Nanobody variants against a plant C2 domain-containing protein

The starting design was a 122-residue nanobody that sat against the β-strands and adjoining loops of a C2 domain-containing protein from flowering plants (Mesangiospermae). All structures and binding changes described here were predicted by a computational model, not observed experimentally.

Target sequence: MATEESPRRRISSPDKSGRSSSTSLMENLLGLLRIRVKRGVNLAVRDVRSSDPYVVIKMNRQKLKTRVIKKDVNPEWNEDLTLSVTDPNHPIQLTVYDHDTFSKDDKMGDAEFEIKSYIDALRMNLSGLPSGTVVTRIQPSRQNCLSEESCITWTEGKMIQDLCLRLRNVECGEVEIQLQWIDLPGSKGL

Starting nanobody sequence: QVQLVETGGGLVQPGGSLRLSCTASGYTSSQAMDNWVRQAPGKGLEWLSGIDGQYGTTYYVDSVKGRFTISRDNAKNTLYLQMNSLQPDDTAVYFCARIELSWVSGPNRTYWGQGTQVTVSS

Predicted structure:
Amino acid sequence: MATEESPRRRISSPDKSGRSSSTSLMENLLGLLRIRVKRGVNLAVRDVRSSDPYVVIKMNRQKLKTRVIKKDVNPEWNEDLTLSVTDPNHPIQLTVYDHDTFSKDDKMGDAEFEIKSYIDALRMNLSGLPSGTVVTRIQPSRQNCLSEESCITWTEGKMIQDLCLRLRNVECGEVEIQLQWIDLPGSKGL
Amino acid sequence: QVQLVETGGGLVQPGGSLRLSCTASGYTSSQAMDNWVRQAPGKGLEWLSGIDGQYGTTYYVDSVKGRFTISRDNAKNTLYLQMNSLQPDDTAVYFCARIELSWVSGPNRTYWGQGTQVTVSS
């Protein structure tokens, strides 16, 4: 019979030190990054007064897509896409497309974001901090695609980052996302 | 409450194959990550493989990639691990674990099965 007894104490045992040396030099899985693609805001029009948008997320050789939302330039996907992370310095590419049944899908802009600061926050030992504590604030700059301040927030044992990304190579549009980390029990981890 | 029950373990000779099953009962969530984790005698837990319940994307530790295959039958609410080319160092108790993901406060909740023994020995 499965129990809800917390096996997390078993994960903290010494096997983290023994396995990482031979396998981790080439591809060391740190954990999984769960990305909630929340919504698009004021997306570009590609089909007579509207668009049928979907989001593609790429990192390394991984490619994930949301569903298509028809005739909506302010779509609310609220869809979770999960990436495996081996190199936290590898940027993540986000592209919005307009789906077209009879021709190649048109791009509705793209953005790029990094997760280094998020990973650094996860590596902090934050026991005792109140829920809702903002650990890191990342400002919009010419070097990133943020349209507003991005907060990395500690919420009672969970680290959440919110990002609003201004799309490039397009006349308008933003995409709002959230990040969550999935620790894999028994993995090397961060 | 989610309950997980593993089956399919047993004794197998080196080079052999086994298929493990993990059947979930109780409430289910599309926002879950199902996993196989093992514990060899005297060792800590070792994560092996996971599958995203929403999209079915699969993940593996390098040491089992190509030999083990995770899959899920949503109609039966059953998680599988097909294990091929088994070797003595695959001997362990194999657990399934479901991580229920949430964007609200608090850590994600993990449910564990009781485990099934796999022994690879001549």

Residues are numbered sequentially along each chain, not by an antibody scheme. The binder's CDR3 loop laid Trp103 across the strands and hydrogen-bonded to target Lys158 and Gln180. In CDR2, Asp52 paired with target Arg34, and Tyr59 rested on target Leu32 and Ser84. Framework Trp47 lay against target loop residues Leu29, Leu184, Gly186 and Ser187.

The first variant, Gly106Glu, replaced a CDR3 glycine whose backbone hydrogen-bonded to target Lys158. It scored far below the starting design. No reliable pose emerged, perhaps because the loop needed glycine's small size or backbone freedom.

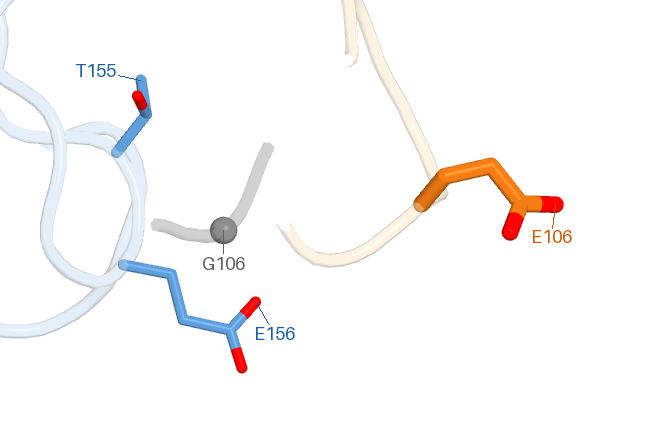
Gly106Glu overlaid on the earlier pose near target Thr155 and Glu156, with the old residue gray, the new one orange and target residues blue. Each close-up shows one of several predicted models, with close polar atoms joined by dashes; some don't hold up in repeat predictions, and the text doesn't count them.

Ser102Trp/Pro107Trp altered a CDR3 serine whose backbone bonded to target Lys158 and Gln180, and a proline that grazed target residues 156–158. The predicted effect was strongly negative. The binder could not be placed with confidence, and the roles of the two bulky rings could not be separated.

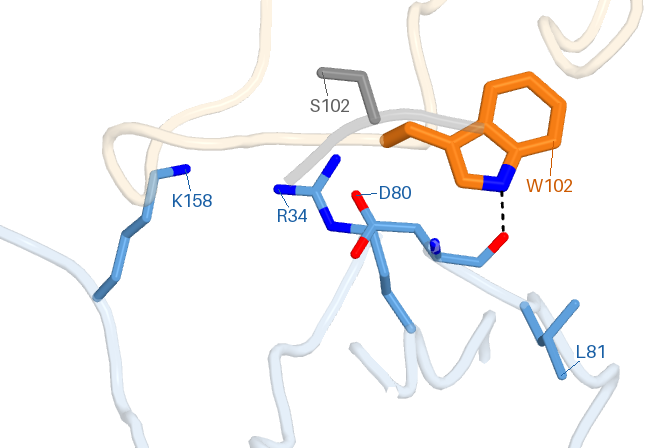
Ser102Trp with target Arg34, Asp80, Leu81 and Lys158.

Ser102Asp/Trp103Tyr changed the same serine along with Trp103, which hydrogen-bonded to target Asp80 and lay against target residues 34–36, Ile160 and 178–180. This variant scored far below the start and had no dependable pose. Tyrosine may have covered the patch less well, or the new aspartate may have disturbed the loop.

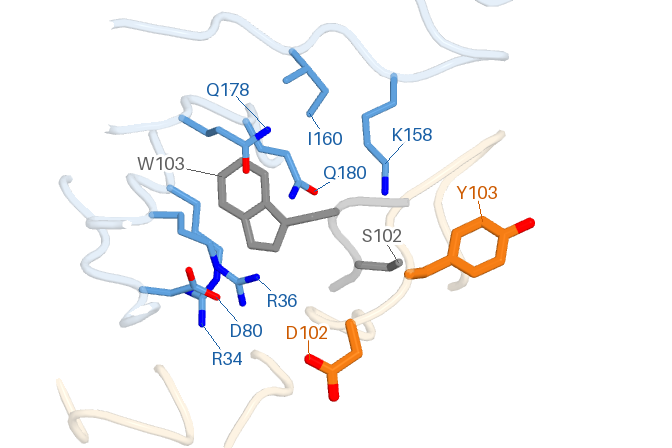
Ser102Asp/Trp103Tyr overlaid on the earlier pose, with target Arg34, Arg36, Asp80, Lys158 and Gln180.

Ser102Trp was then made alone, at the position bonded to target Lys158 and Gln180. It was predicted to impair binding severely. The pose was again uncertain, so this edit was disruptive even with Pro107 intact, plausibly through crowding.

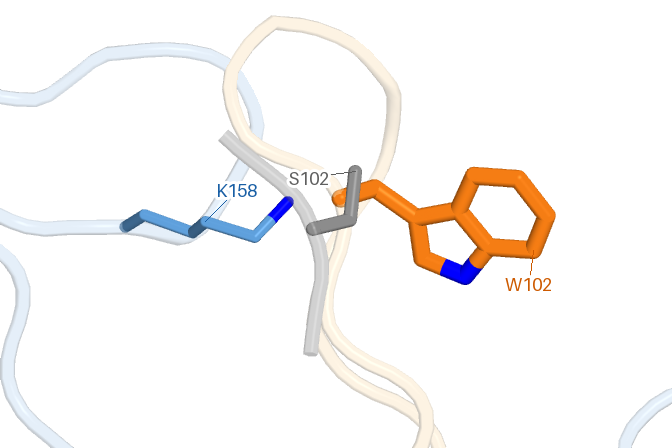
Ser102Trp beside target Lys158.

Ser105Phe replaced a CDR3 serine that only brushed target Glu156. The predicted effect was large and negative. No convincing complex was obtained, a result that the serine's faint contact did not explain.

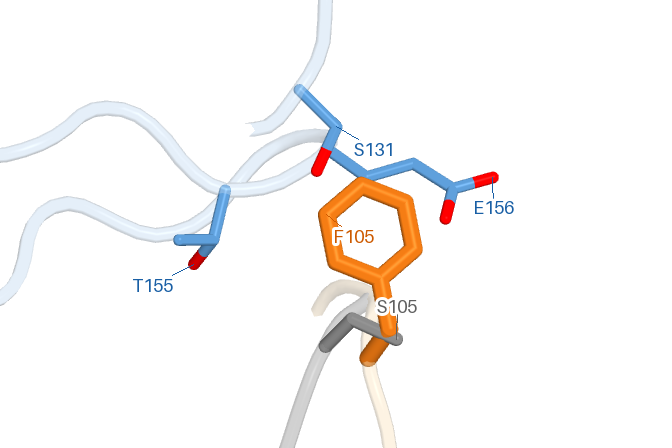
Ser105Phe overlaid on the earlier pose, with target Ser131, Thr155 and Glu156.

Asp52Trp/Val104Gln changed the CDR2 aspartate that formed a salt bridge with target Arg34 and a CDR3 valine in marginal contact with target Lys158. The variant scored far below the start and could not be positioned reliably. Loss of the charge pair was a plausible cause, although neither edit was tested alone.

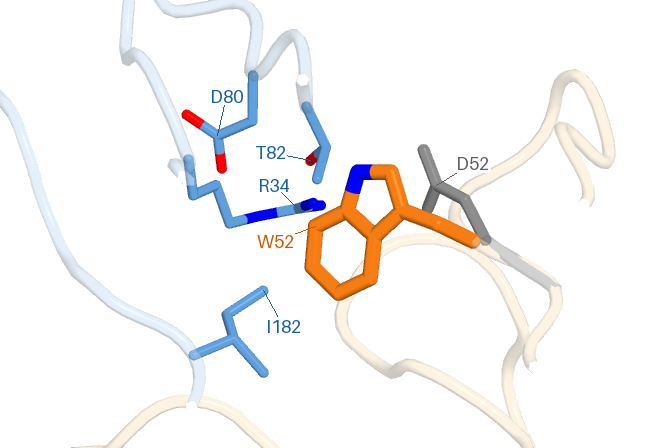
Asp52Trp overlaid on the earlier pose, with target Arg34, Asp80, Thr82 and Ile182.

Met33Ile exchanged a CDR1 methionine that leaned on target Leu32. It was predicted to improve binding greatly, and the variant became the working design. Ile33 touched both Leu32 and Ile182 of the target, and in the shifted pose binder Ser105 gained packing and a hydrogen bond with target Glu156. The branched, less flexible side chain probably fitted this hydrophobic patch more snugly.

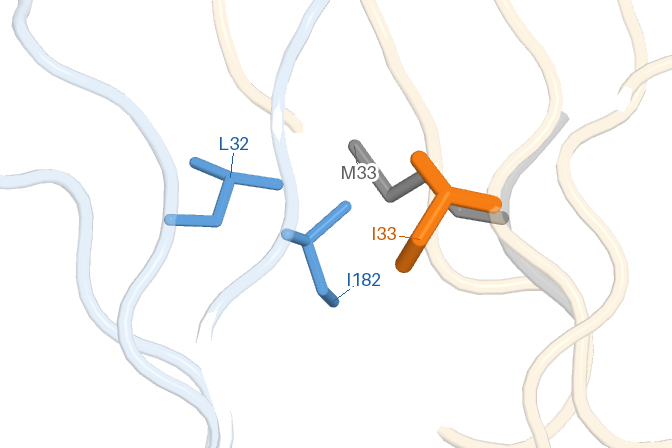
Met33Ile with target Leu32 and Ile182.

On that background, Tyr55Ser/Val104Gly shortened a CDR2 tyrosine that skimmed target Glu79 and Asp80, and the valine whose backbone now bonded to target Lys158. The variant scored below the working design. Ser55 made no steady contact, Gly104 kept the backbone bond, and binder Ser102 gained a hydrogen bond to target Lys158 as the pose moved. These contacts did not explain the decline, though glycine may have loosened the loop.

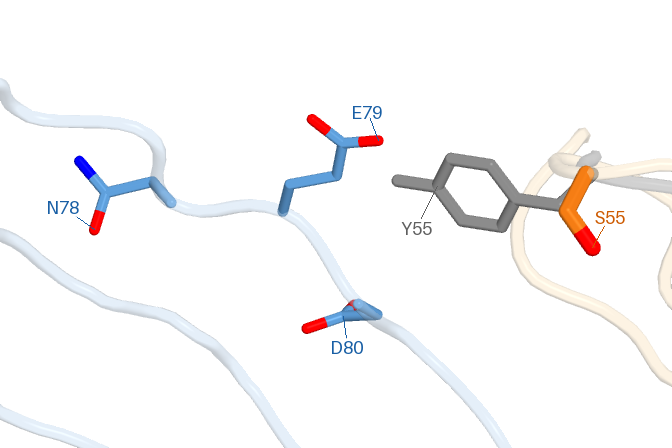
Tyr55Ser with target Asn78, Glu79 and Asp80.

Ile99Val trimmed one carbon from a CDR3 side chain resting on target Ile182. The predicted effect was strongly negative. The binder shifted, Val99 met target Pro185 instead, and binder Ser105 lost its hydrogen bond to target Glu156. Isoleucine's extra reach apparently helped seat the binder on the hydrophobic patch.

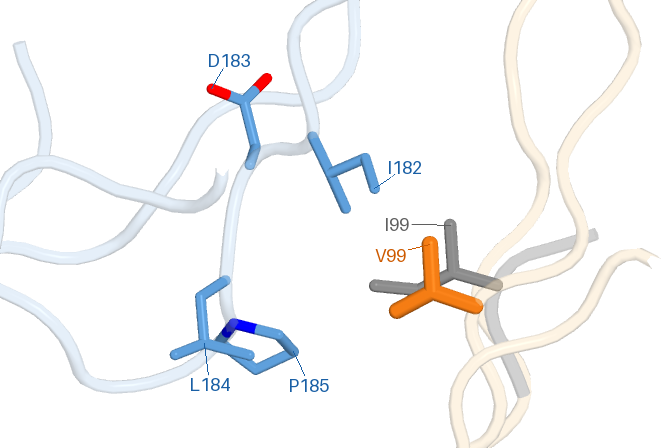
Ile99Val with target Ile182, Asp183, Leu184 and Pro185.

Pro107Ala replaced the proline that lightly touched target Glu156, Gly157 and Lys158. It scored far below the working design and gave no trustworthy pose. With so little direct contact at stake, the proline ring may have mattered chiefly by constraining the shape of CDR3.

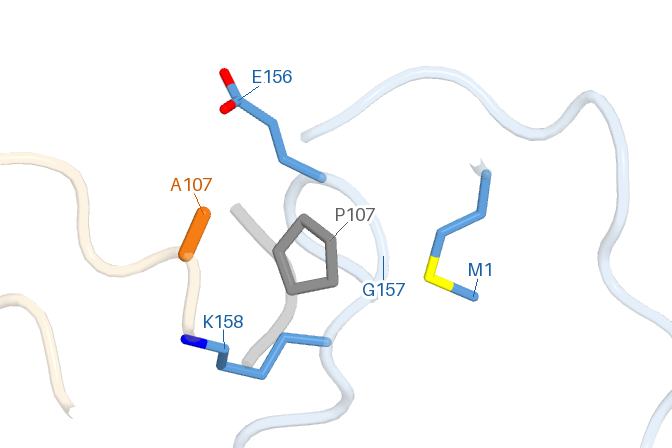
Pro107Ala overlaid on the earlier pose, with target Glu156, Gly157 and Lys158.

Trp103Gln/Gly106Lys changed the tryptophan that spanned the strands and bonded to target Asp80, and the glycine bonded to target Lys158. The pair was predicted to impair binding greatly. In the altered pose, both new residues made only backbone hydrogen bonds to target Lys158, while binder Ser102 lost its bond to target Gln180 and binder Ser105 left target Glu156. The missing aromatic surface probably contributed, but its share was not isolated.

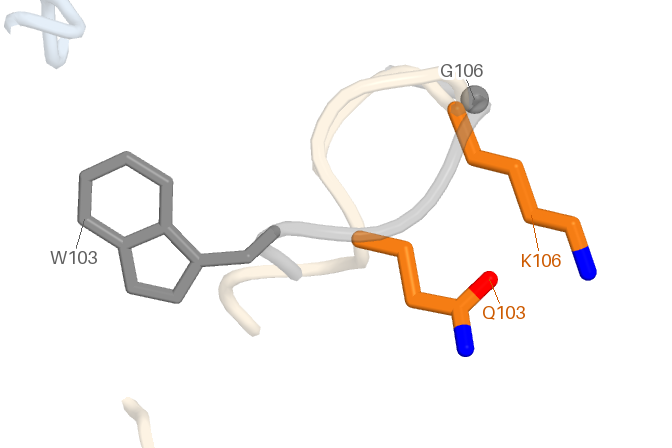
Trp103Gln/Gly106Lys, with the earlier binder overlaid on the new pose.

Ser102Gly removed the side chain from the serine whose backbone bonded to target Lys158 and Gln180. The variant scored far below the working design. Gly102 retained only the bond to Lys158. Since both glycine and tryptophan fared poorly here, serine may have been small enough to fit while still holding the backbone in register.

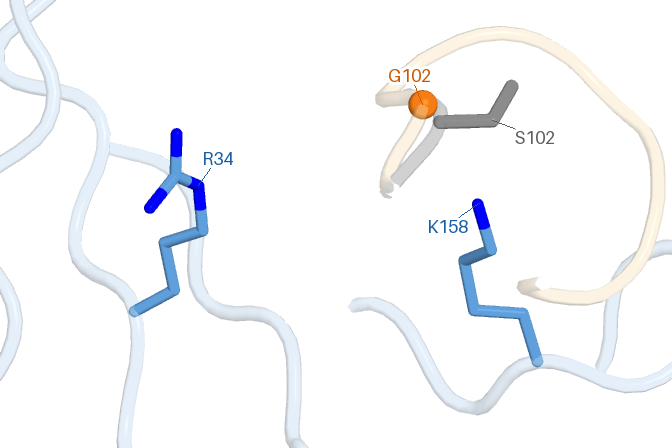
Ser102Gly with target Arg34 and Lys158.

Gly106Gln/Asn108Tyr altered the glycine bonded to target Lys158 and a CDR3 asparagine then in slight contact with target Lys158 and residues 180–182. The predicted effect was large and negative, and the binder's placement was unresolved. Either larger side chain could have distorted the loop.

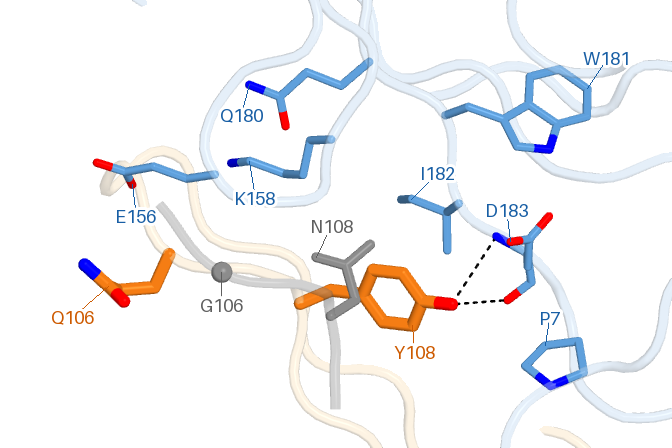
Gly106Gln/Asn108Tyr with target Glu156, Lys158, Gln180, Trp181 and Ile182.

Gln31Asp/Tyr55Ser changed a CDR1 glutamine that hydrogen-bonded to target Arg34, and the tyrosine at the edge of target Glu79 and Asp80. The variant scored above the working design, and both edits were carried forward. Asp31 formed a salt bridge with target Arg34, while Ser55 had no lasting contact. The pose shifted, bringing binder Pro107 against target Gly157 and parting binder Ser105 from target Glu156. Like charges also came close, with binder Asp31 near target Asp80 and binder Asp62 near target Glu27. The salt bridge may have outweighed these costs, although Gln31Asp was never tested alone.

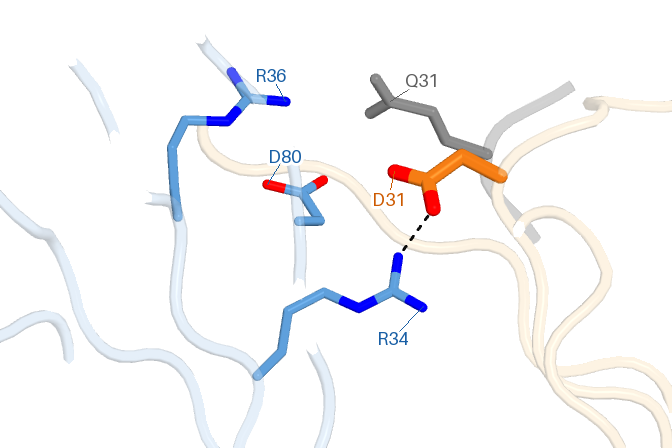
Gln31Asp with target Arg34, Arg36 and Asp80.

Asn108Glu replaced an asparagine that, in the new working design, hydrogen-bonded to target Lys158 and Gln180. It was predicted to impair binding severely. Glu108 formed a salt bridge with Lys158 but lost the bond to Gln180, and the pose moved, separating binder Trp103 from target Ile35 and binder Pro107 from target Gly157. The shorter, neutral amide, able both to donate and to accept hydrogen bonds, probably suited this site better.

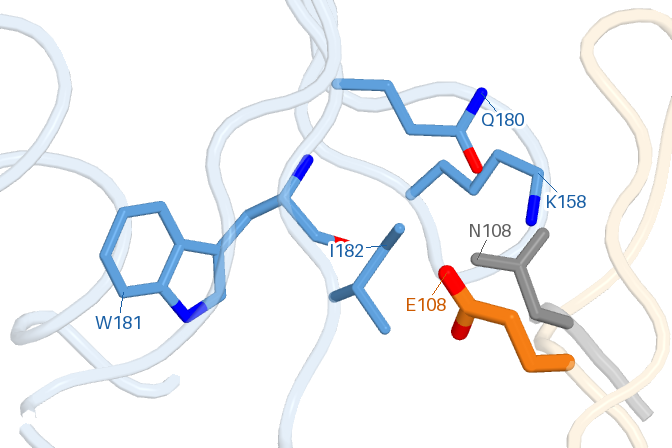
Asn108Glu with target Lys158, Gln180, Trp181 and Ile182.

Trp103Val/Asn108Ile put aliphatic residues in place of the tryptophan lying across the strands and the asparagine bonded to target Lys158 and Gln180. The variant scored far below the working design and yielded no reliable pose. Neither new side chain could form hydrogen bonds, and valine offered much less surface, so either edit may have been responsible.

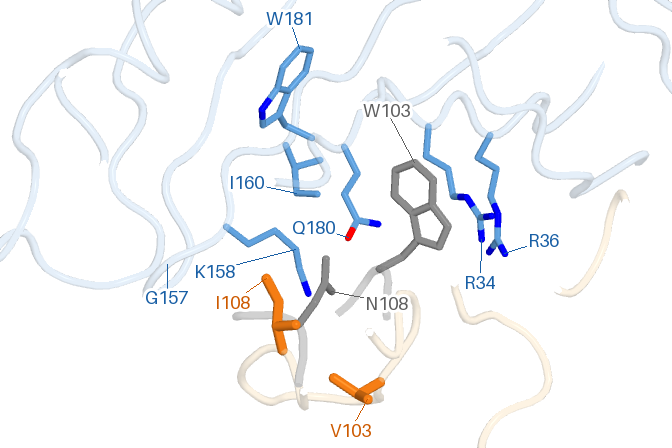
Trp103Val/Asn108Ile overlaid on the earlier pose, with target Arg34, Arg36, Lys158, Ile160 and Gln180.

The best design overall carried Gln31Asp/Met33Ile/Tyr55Ser. It scored far above the start, and its interface was predicted with confidence.

Final nanobody sequence: QVQLVETGGGLVQPGGSLRLSCTASGYTSSDAIDNWVRQAPGKGLEWLSGIDGQSGTTYYVDSVKGRFTISRDNAKNTLYLQMNSLQPDDTAVYFCARIELSWVSGPNRTYWGQGTQVTVSS

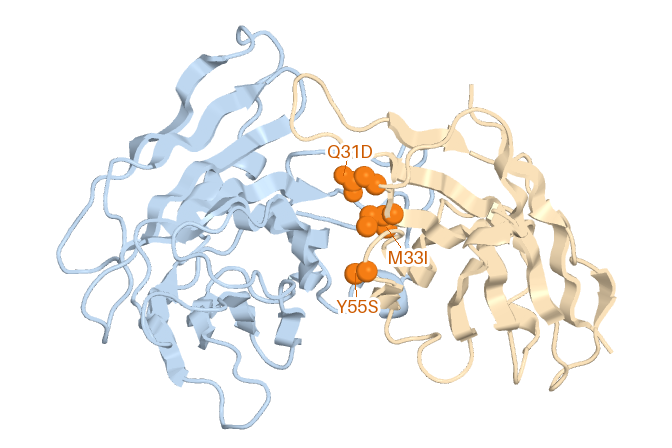
The whole final complex, with the target pale blue, the binder pale orange and the side chains that differ from the start as orange spheres.

For this target, the predictions favored isoleucine at binder positions 33 and 99, covering the patch formed by target Leu32 and Ile182. They also favored aspartates at 31 and 52 beside target Arg34, and a broad, hydrogen-bonding tryptophan at 103, although those positions were changed only in paired edits. Serine at 55 was compatible with the best design without making steady contact. Binder Trp47, Tyr59 and Trp112, the last against target Pro185, supplied further aromatic packing and were never varied.

Along target Lys158 and Gln180, the predictions favored an unchanged CDR3, with small residues at Ser102, Ser105 and Gly106, a rigid Pro107 and a neutral amide at Asn108. The changes to avoid were adding bulk or charge to this loop, removing side chains likely to hold its shape, and shortening Ile99 or Trp103. Even loop residues with little direct contact were sensitive, and a new salt bridge did not ensure better predicted binding when other contacts were lost.